A tryptophan on a strand of the target, a DUF402 domain-containing protein from Actinomycetes, marks a site where aromatic side chains lie among acidic ones. The binder is a nanobody (VHH). All structures and outcomes described here come from model predictions, and none from experiment.

Target sequence: MTRWFRTYWDEEDIWFYFEVDADGWVNRQVELRGPDGIPIVAASLTEWQQAQAAGRLSQYEATYGLTAESPVQEWDGYEPHALTAAEFEDVWNRARRHLRSNH

Starting nanobody: QVQLQESGGGLVQAGGSLRLSCAKSGRDSIIREMGWFRQAPGKEREFVAAITLFGGSTNYADSVKGRFTILRDKGMNTAYLQMNSLEPEDTAVYYCAASLRLFGLDQDYDFWGQGTQVTVSS

Numbering runs sequentially along each chain, without an antibody scheme. The binder's CDR1 meets target Trp9, Ile14, Glu31 and Arg33. CDR2 reaches from target Trp9 and Phe16 to the loop around Asp76, while CDR3 contacts Phe16, Phe18, Trp75 and the region around Glu69. Each step makes substitutions in the parent, the best binder so far, and they are carried forward only if the variant improves on it.

## Step 1: positions 54 and 105

The substitutions are Phe54 to Pro in CDR2 and Leu105 to Gly in CDR3. Phe54 rests against target Thr7, Phe16, Gly77 and Tyr78, whereas Leu105 has no stable partner. From what the model says, the pair likely diminishes binding greatly. No reliable pose emerges. Uncompensated loss of the ring's contacts, a looser CDR3, or both may be responsible.

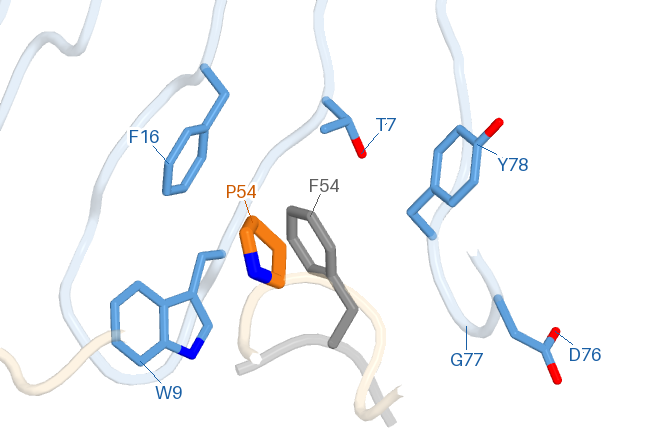
Phe54 to Pro, overlaid on the parent's pose, with the old side chain gray, the new one orange and target residues including Phe16 and Tyr78 blue. These views use one predicted model apiece and draw its polar contacts as dashes; only those that persist from model to model count as bonds in the text.

## Step 2: positions 54 and 100

Phe54 to Pro again removes the ring lying on target Phe16 and Tyr78, now with Leu100 to Arg in CDR3, where leucine grazes target Leu66. If these substitutions go ahead, the parent is predicted to be much the better binder. The variant cannot be placed confidently, and the repeated result suggests a cost to leaving the ring's space unfilled.

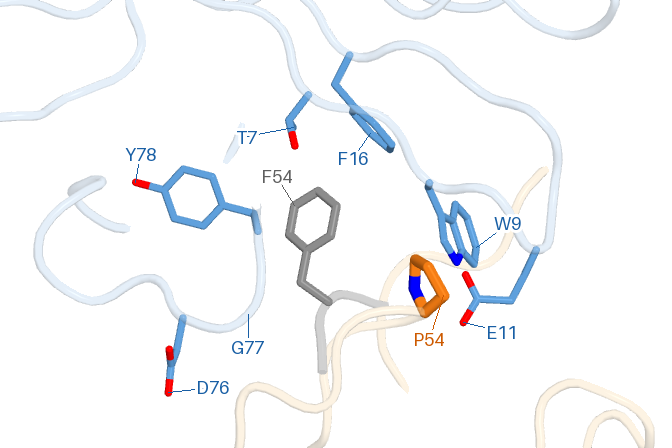
Phe54 to Pro, overlaid on the parent's pose, near target Trp9, Phe16 and Tyr78.

## Step 3: positions 101 and 104

In CDR3, Arg101 to Glu accompanies Gly104 to Ala. Arg101 forms salt bridges with target Glu61 and Glu69, and Gly104 skims Glu69. Carrying both, the binder is expected to bind worse than the parent. Its pose is uncertain, but a negative charge facing two glutamates would plausibly turn attraction into repulsion.

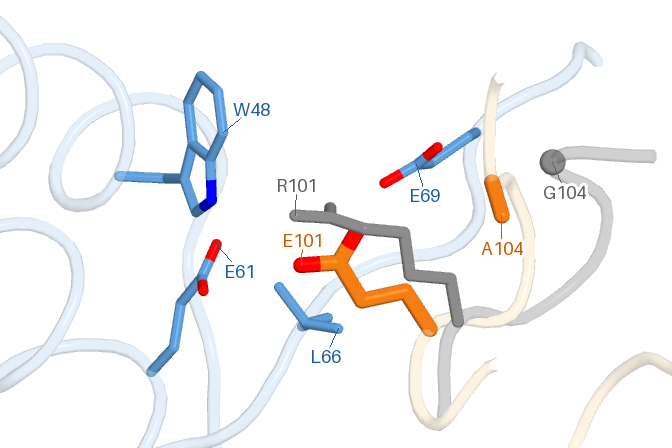
Arg101 to Glu and Gly104 to Ala, overlaid on the parent's pose, near target Glu61, Leu66 and Glu69.

## Step 4: positions 32 and 56

Arg32 to Tyr replaces CDR1's salt bridge partner for target Glu31, and Gly56 to Asn alters a CDR2 residue that brushes target Asp76. According to the model, the pair likely weakens binding. Without a dependable pose, the change at position 32 cannot be separated from a possible need for glycine's flexibility at 56.

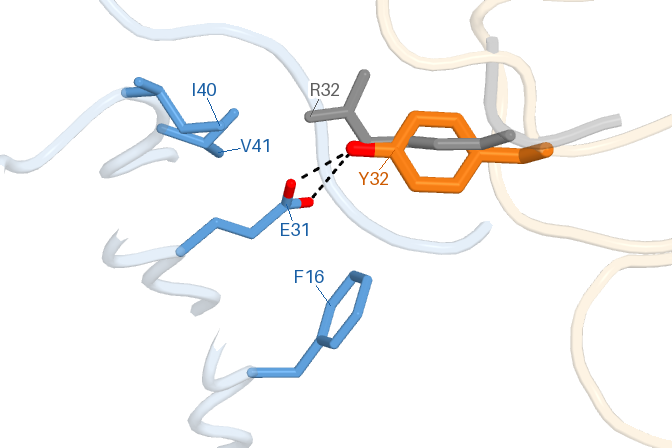
Arg32 to Tyr beside target Phe16, Glu31 and Ile40.

## Step 5: positions 101 and 102

Arg101 to Leu is paired with Leu102 to Phe. Arg101 bridges to target Glu61 and Glu69, while Leu102 nestles against target Phe16, Phe18 and Ala68 and shares a backbone hydrogen bond with Glu69. If both changes are made, the parent is predicted to remain the better binder by far. No convincing complex results. Lost charge pairing and crowding by the larger ring are both plausible causes.

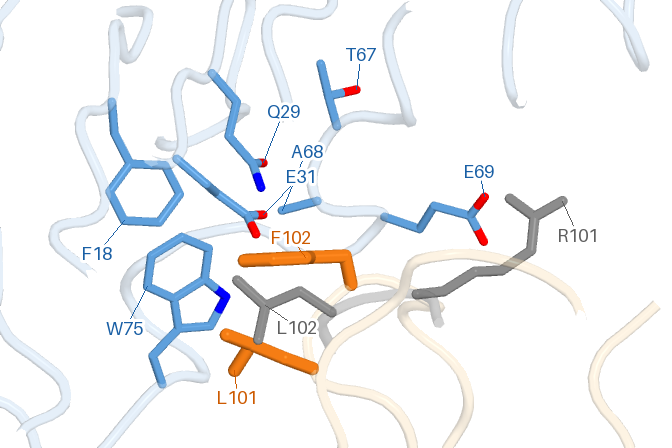
Arg101 to Leu and Leu102 to Phe near target Phe18, Ala68 and Glu69.

## Step 6: positions 54 and 55

Phe54 to Pro is combined with Gly55 to Thr. Phe54 covers target Thr7, Phe16, Gly77 and Tyr78, and Gly55 hardly reaches target Asp76 and Gly77. Carrying this pair, the binder is predicted to bind far better than the parent, and it becomes the new parent.

Pro54 lies against target Trp9 and Phe16, while Thr55 takes over the contacts with Gly77 and Tyr78 and hydrogen bonds to the Asp76 backbone. Elsewhere, binder Gly75 gains a backbone hydrogen bond to target Glu11, and binder Leu53 leaves target Phe16. Proline's ring suits aromatic faces, yet it fares poorly in steps 1 and 2, so threonine probably complements it by covering the surface that phenylalanine vacates.

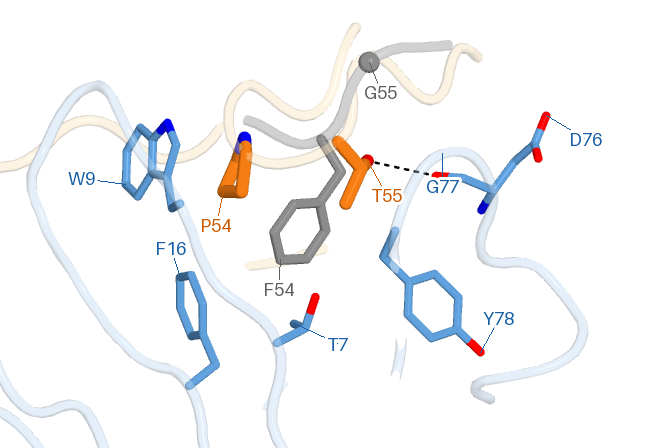
Phe54 to Pro and Gly55 to Thr with target Trp9, Phe16, Asp76, Gly77 and Tyr78.

## Step 7: positions 32 and 102

The substitutions are Arg32 to Asn and Leu102 to Met. Arg32 now touches target Trp9 as well as Glu31, and Leu102 sits against target Phe16, Phe18 and Ala68. The model indicates that the pair likely diminishes binding sharply. The pose is unresolved. Asparagine may be too short to span arginine's partners, and flexible methionine may fit less snugly than leucine.

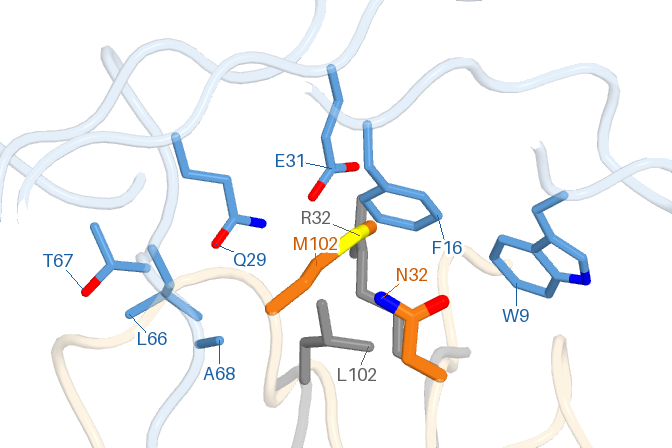
Arg32 to Asn and Leu102 to Met, overlaid on the parent's pose, near target Trp9, Phe16, Glu31 and Ala68.

## Step 8: positions 32 and 104

Arg32 to Asn comes with Gly104 to Pro. The arginine engages target Trp9 and Glu31, and the glycine lightly touches target Glu69. If these go ahead, the parent is expected to bind much better than the variant. Again no trustworthy pose appears. Suspicion falls on the recurring asparagine, although proline could also distort CDR3.

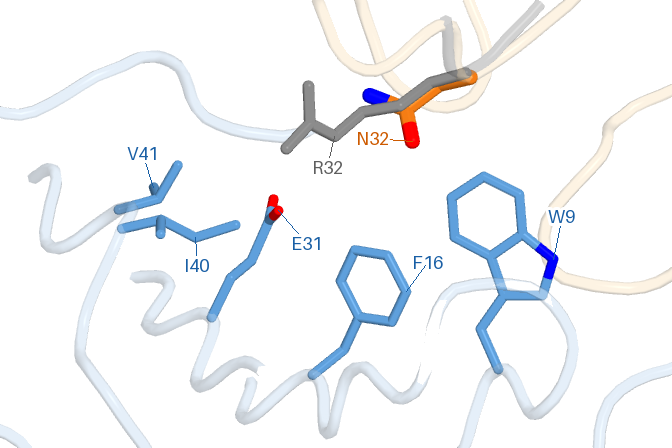
Arg32 to Asn beside target Trp9, Phe16 and Glu31.

## Step 9: positions 32 and 100

Arg32 to Tyr joins Leu100 to Arg. Arg32 contacts target Trp9 and Glu31, while Leu100 only grazes target Leu66. Carrying both, the binder is predicted to bind about like the parent, which is retained.

Tyr32 lies against target Trp9, Phe16 and Glu31 and hydrogen bonds to the glutamate, and Arg100 stays marginal. Aromatic packing plus a hydroxyl can apparently stand in for the salt bridge. The loss in step 4 may therefore reflect Asn56 or the earlier CDR2.

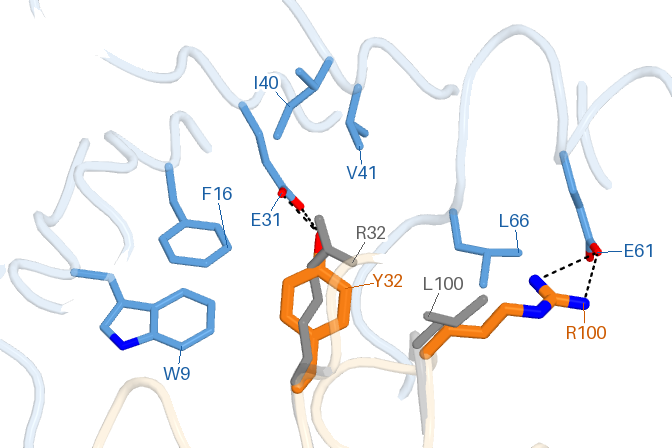
Arg32 to Tyr and Leu100 to Arg with target Trp9, Phe16, Glu31 and Leu66.

## Step 10: positions 30 and 55

Ile30 to Thr in CDR1 accompanies the reversion Thr55 to Gly. Ile30 contacts target Trp9, Glu12, Ile14 and Arg33, and Thr55 holds the target loop from Asp76 to Tyr78. Judging by the model, the pair likely reduces binding severely. No pose is secure. As in steps 1 and 2, Pro54 lacks a neighboring threonine, though a more polar residue at 30 may also contribute.

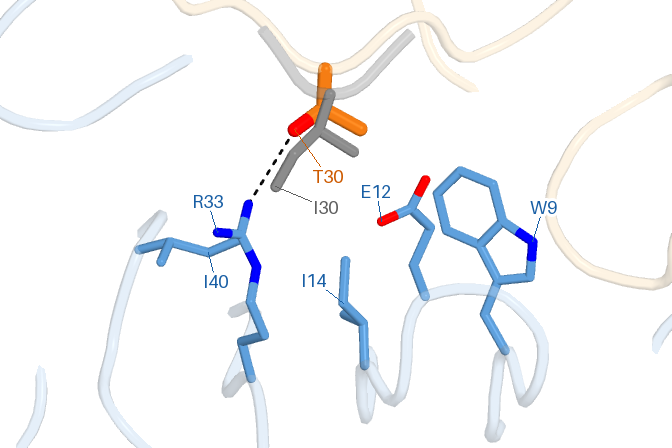
Ile30 to Thr among target Trp9, Glu12, Ile14 and Arg33.

## Step 11: positions 53 and 103

The changes are Leu53 to Met in CDR2 and Phe103 to Leu in CDR3. Leu53 skims target Trp9 and Glu11, and Phe103 leans on target Trp75. If both are made, the parent is predicted to be the far stronger binder.

Met53 reaches target Trp9 and binder Ser57 gains a hydrogen bond to the target Asp76 backbone, but Leu103 loses target Trp75. Binder Arg101 and Leu102 also lose packing against target Glu69 and Phe16, respectively, and binder Gly75 loses its bond to target Glu11. The ring at 103 may thus help seat its CDR3 neighbors.

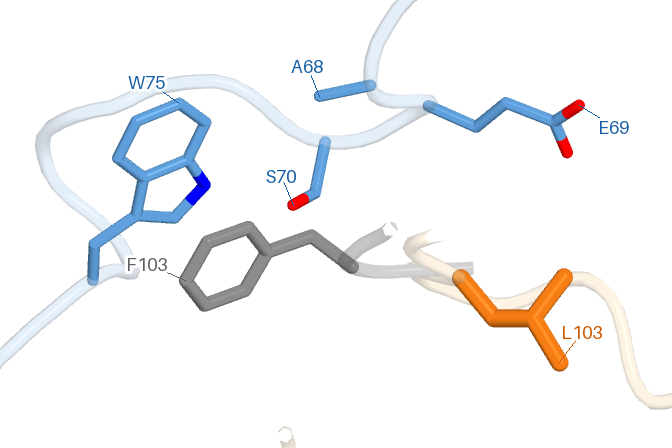
Phe103 to Leu near target Glu69, Ser70 and Trp75.

## Step 12: positions 57 and 104

Ser57 to Lys in CDR2 is paired with Gly104 to Ala. Ser57 rests on target Asp76, and Gly104 brushes target Glu69. Carrying these, the binder is expected to bind worse than the parent. Neither new side chain makes much contact, and binder Thr55 loses its hydrogen bond to target Asp76, as Arg101 does its salt bridge to target Glu61. A positive charge near acidic residues seems insufficient, although Ala104, shared with step 3, could be responsible.

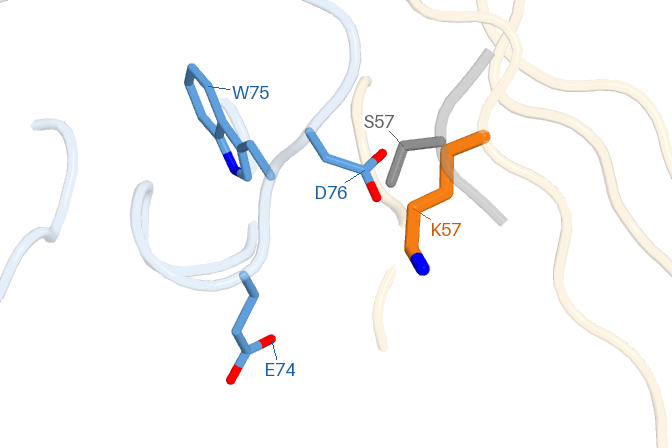
Ser57 to Lys beside target Glu74, Trp75 and Asp76.

## Step 13: positions 30 and 102

Ile30 to Thr and Leu102 to Gln change residues whose partners include target Trp9 and Ile14, and target Phe16 and Phe18, respectively. From what the model says, the pair likely diminishes binding greatly. The variant finds no reliable placement. Both substitutions bring polar groups to largely hydrophobic surfaces, where shedding water is probably poorly repaid.

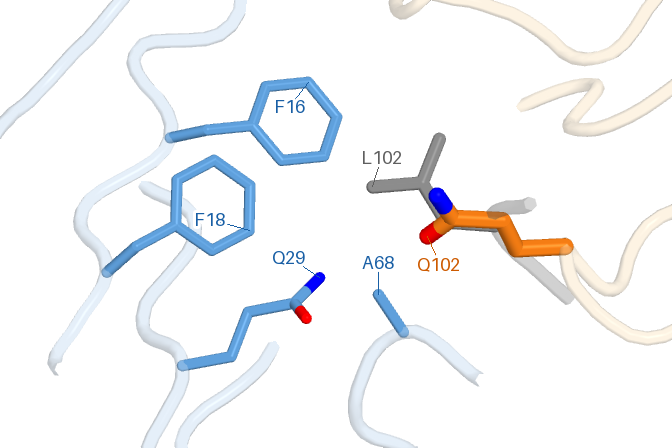
Leu102 to Gln among target Phe16, Phe18, Gln29 and Ala68.

## Step 14: positions 57 and 100

Ser57 to Asp accompanies Leu100 to Arg. Ser57 lies against target Asp76, and Leu100 scarcely meets target Leu66. If these go ahead, the parent is predicted to be outperformed, and both are carried forward.

Asp57 contacts target Trp75 and Asp76 and hydrogen bonds to the backbone of Asp76 and Gly77, while Arg100 has no lasting partner. Binder Thr55 gives up its hydrogen bond and its contact with target Tyr78, and binder Gly75 its bond to target Glu11. Carboxylates are good acceptors for backbone amides, which may outweigh these losses and the nearby like charge of target Asp76. The contacts point to Asp57, but no variant tests it alone.

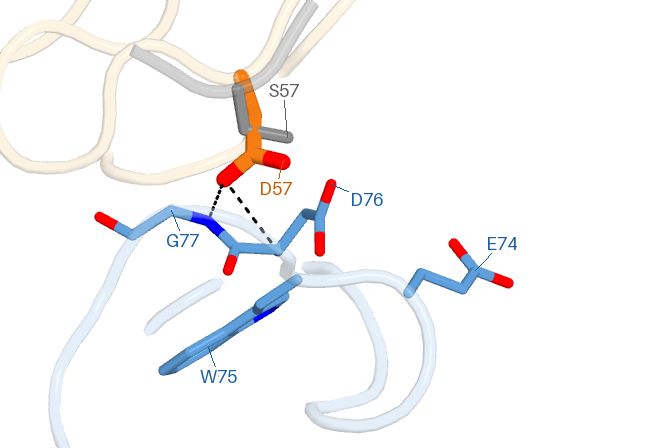
Ser57 to Asp beside target Trp75, Asp76 and Gly77.

## Step 15: positions 105 and 108

Leu105 to Gly and Asp108 to Ser alter CDR3 residues with no persistent target contact. Carrying them, the binder is predicted to bind far worse than the parent. The replacements also stay clear of the target, and binder Arg32 loses its packing against target Trp9. The contacts do not explain so large a drop, which may reflect weaker support for the loop's shape.

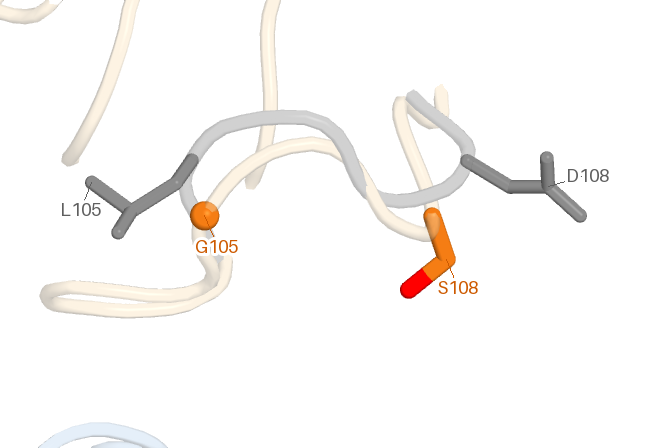
Leu105 to Gly and Asp108 to Ser, with no target residue close enough to draw.

## Step 16: positions 32 and 108

Arg32 to Lys comes with Asp108 to Ser. Arg32 spans target Trp9 and Glu31, and Asp108 has no steady partner on the target. By the model's account, the pair likely lessens binding. Lys32 keeps the salt bridge but meets target Phe16 instead of Trp9, and binder Asp57 slips from target Trp75. Lysine lacks the flat group that arginine or tyrosine can offer a tryptophan, which may matter, as may Ser108.

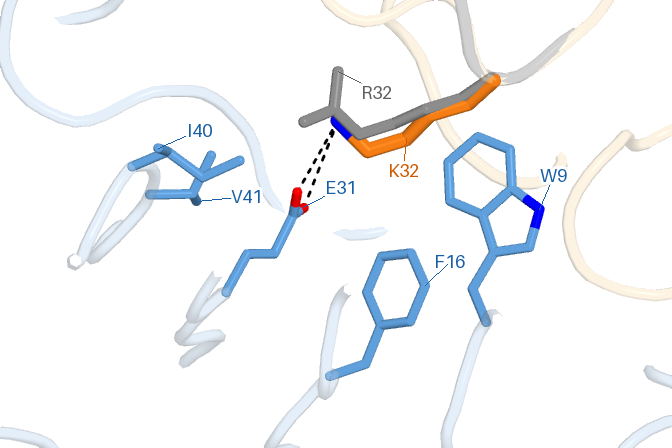
Arg32 to Lys with target Trp9, Phe16 and Glu31.

## Step 17: positions 55 and 102

The substitutions are Thr55 to His and Leu102 to Trp. Thr55 touches target Gly77, and Leu102 sits against target Phe16, Phe18 and Ala68. If they go ahead, the parent is expected to be much the better binder. No credible pose is found. Either ring may be too bulky, and crowding at 102 would agree with step 5.

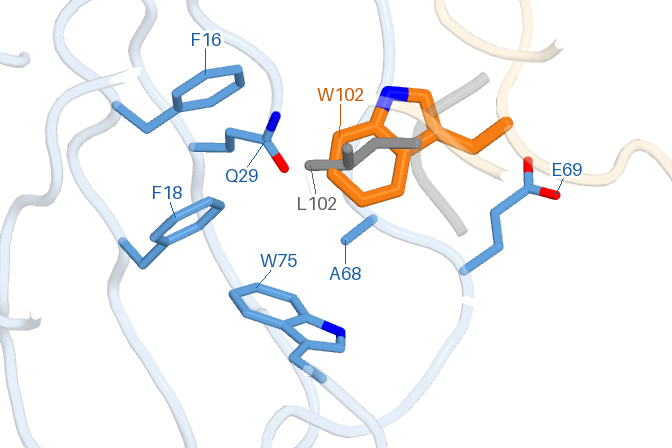
Leu102 to Trp among target Phe16, Phe18, Ala68 and Trp75.

## Step 18: positions 32 and 103

Arg32 to Met joins Phe103 to Tyr. Arg32 engages target Trp9 and Glu31, and Phe103 meets target Trp75. Carrying both, the binder is predicted to bind far worse than the parent. Its placement is uncertain. Methionine offers target Glu31 neither charge nor a hydrogen bond donor, and the added hydroxyl at 103 may be hard to accommodate.

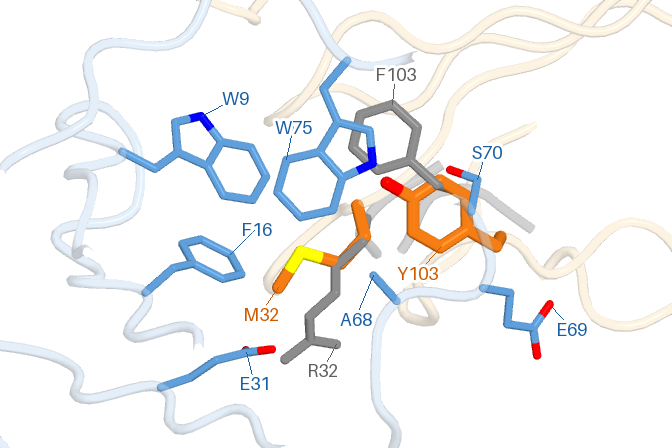
Arg32 to Met and Phe103 to Tyr with target Trp9, Glu31 and Trp75.

## Step 19: positions 30 and 53

Ile30 to Val accompanies Leu53 to Phe. Both original residues touch target Trp9, and Ile30 also reaches target Ile14 and Arg33. The model suggests that the pair likely diminishes binding greatly. No firm pose results. Since both replacements are hydrophobic, size and shape around the tryptophan probably matter.

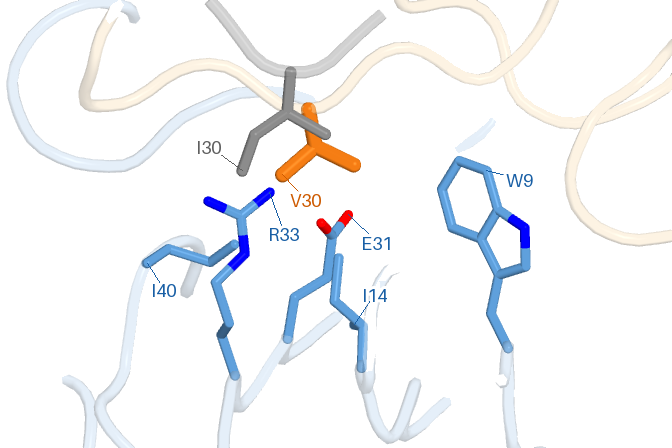
Ile30 to Val near target Trp9, Ile14 and Arg33.

## The final design

The best design is that of step 14, carrying Phe54 to Pro, Gly55 to Thr, Ser57 to Asp and Leu100 to Arg. It is predicted to bind far better than the starting nanobody, with moderate confidence in the modelled interface.

Final sequence: QVQLQESGGGLVQAGGSLRLSCAKSGRDSIIREMGWFRQAPGKEREFVAAITLPTGDTNYADSVKGRFTILRDKGMNTAYLQMNSLEPEDTAVYYCAASRRLFGLDQDYDFWGQGTQVTVSS

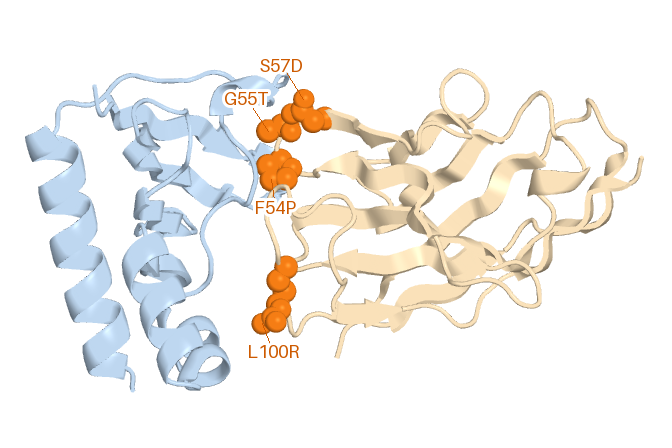
The final complex, with the target pale blue, the binder pale orange and side chains that differ from the start as orange spheres.

## What the target wants

The predictions favor closely fitted hydrophobic side chains on the target's aromatics: binder Ile30, Leu53 and Pro54 around target Trp9, Leu102 against target Phe16 and Phe18, and Phe103 on target Trp75. Pro54 is favored only alongside Thr55, and Asp57 appears to suit the backbone of target Asp76 and Gly77. The target's glutamates are met by binder Arg101 at Glu69, framework Arg72 at Glu11, and Arg32 at Glu31, where tyrosine may also serve because it both packs and hydrogen bonds.

Because substitutions come in pairs, individual effects remain inferences. The predictions disfavor variants that shrink position 30, put asparagine, methionine or lysine at 32, remove the positive charge at 101, or replace Leu102 or Phe103. They also favor leaving binder Gly104, Leu105 and Asp108 intact, even though these make little or no contact with the target.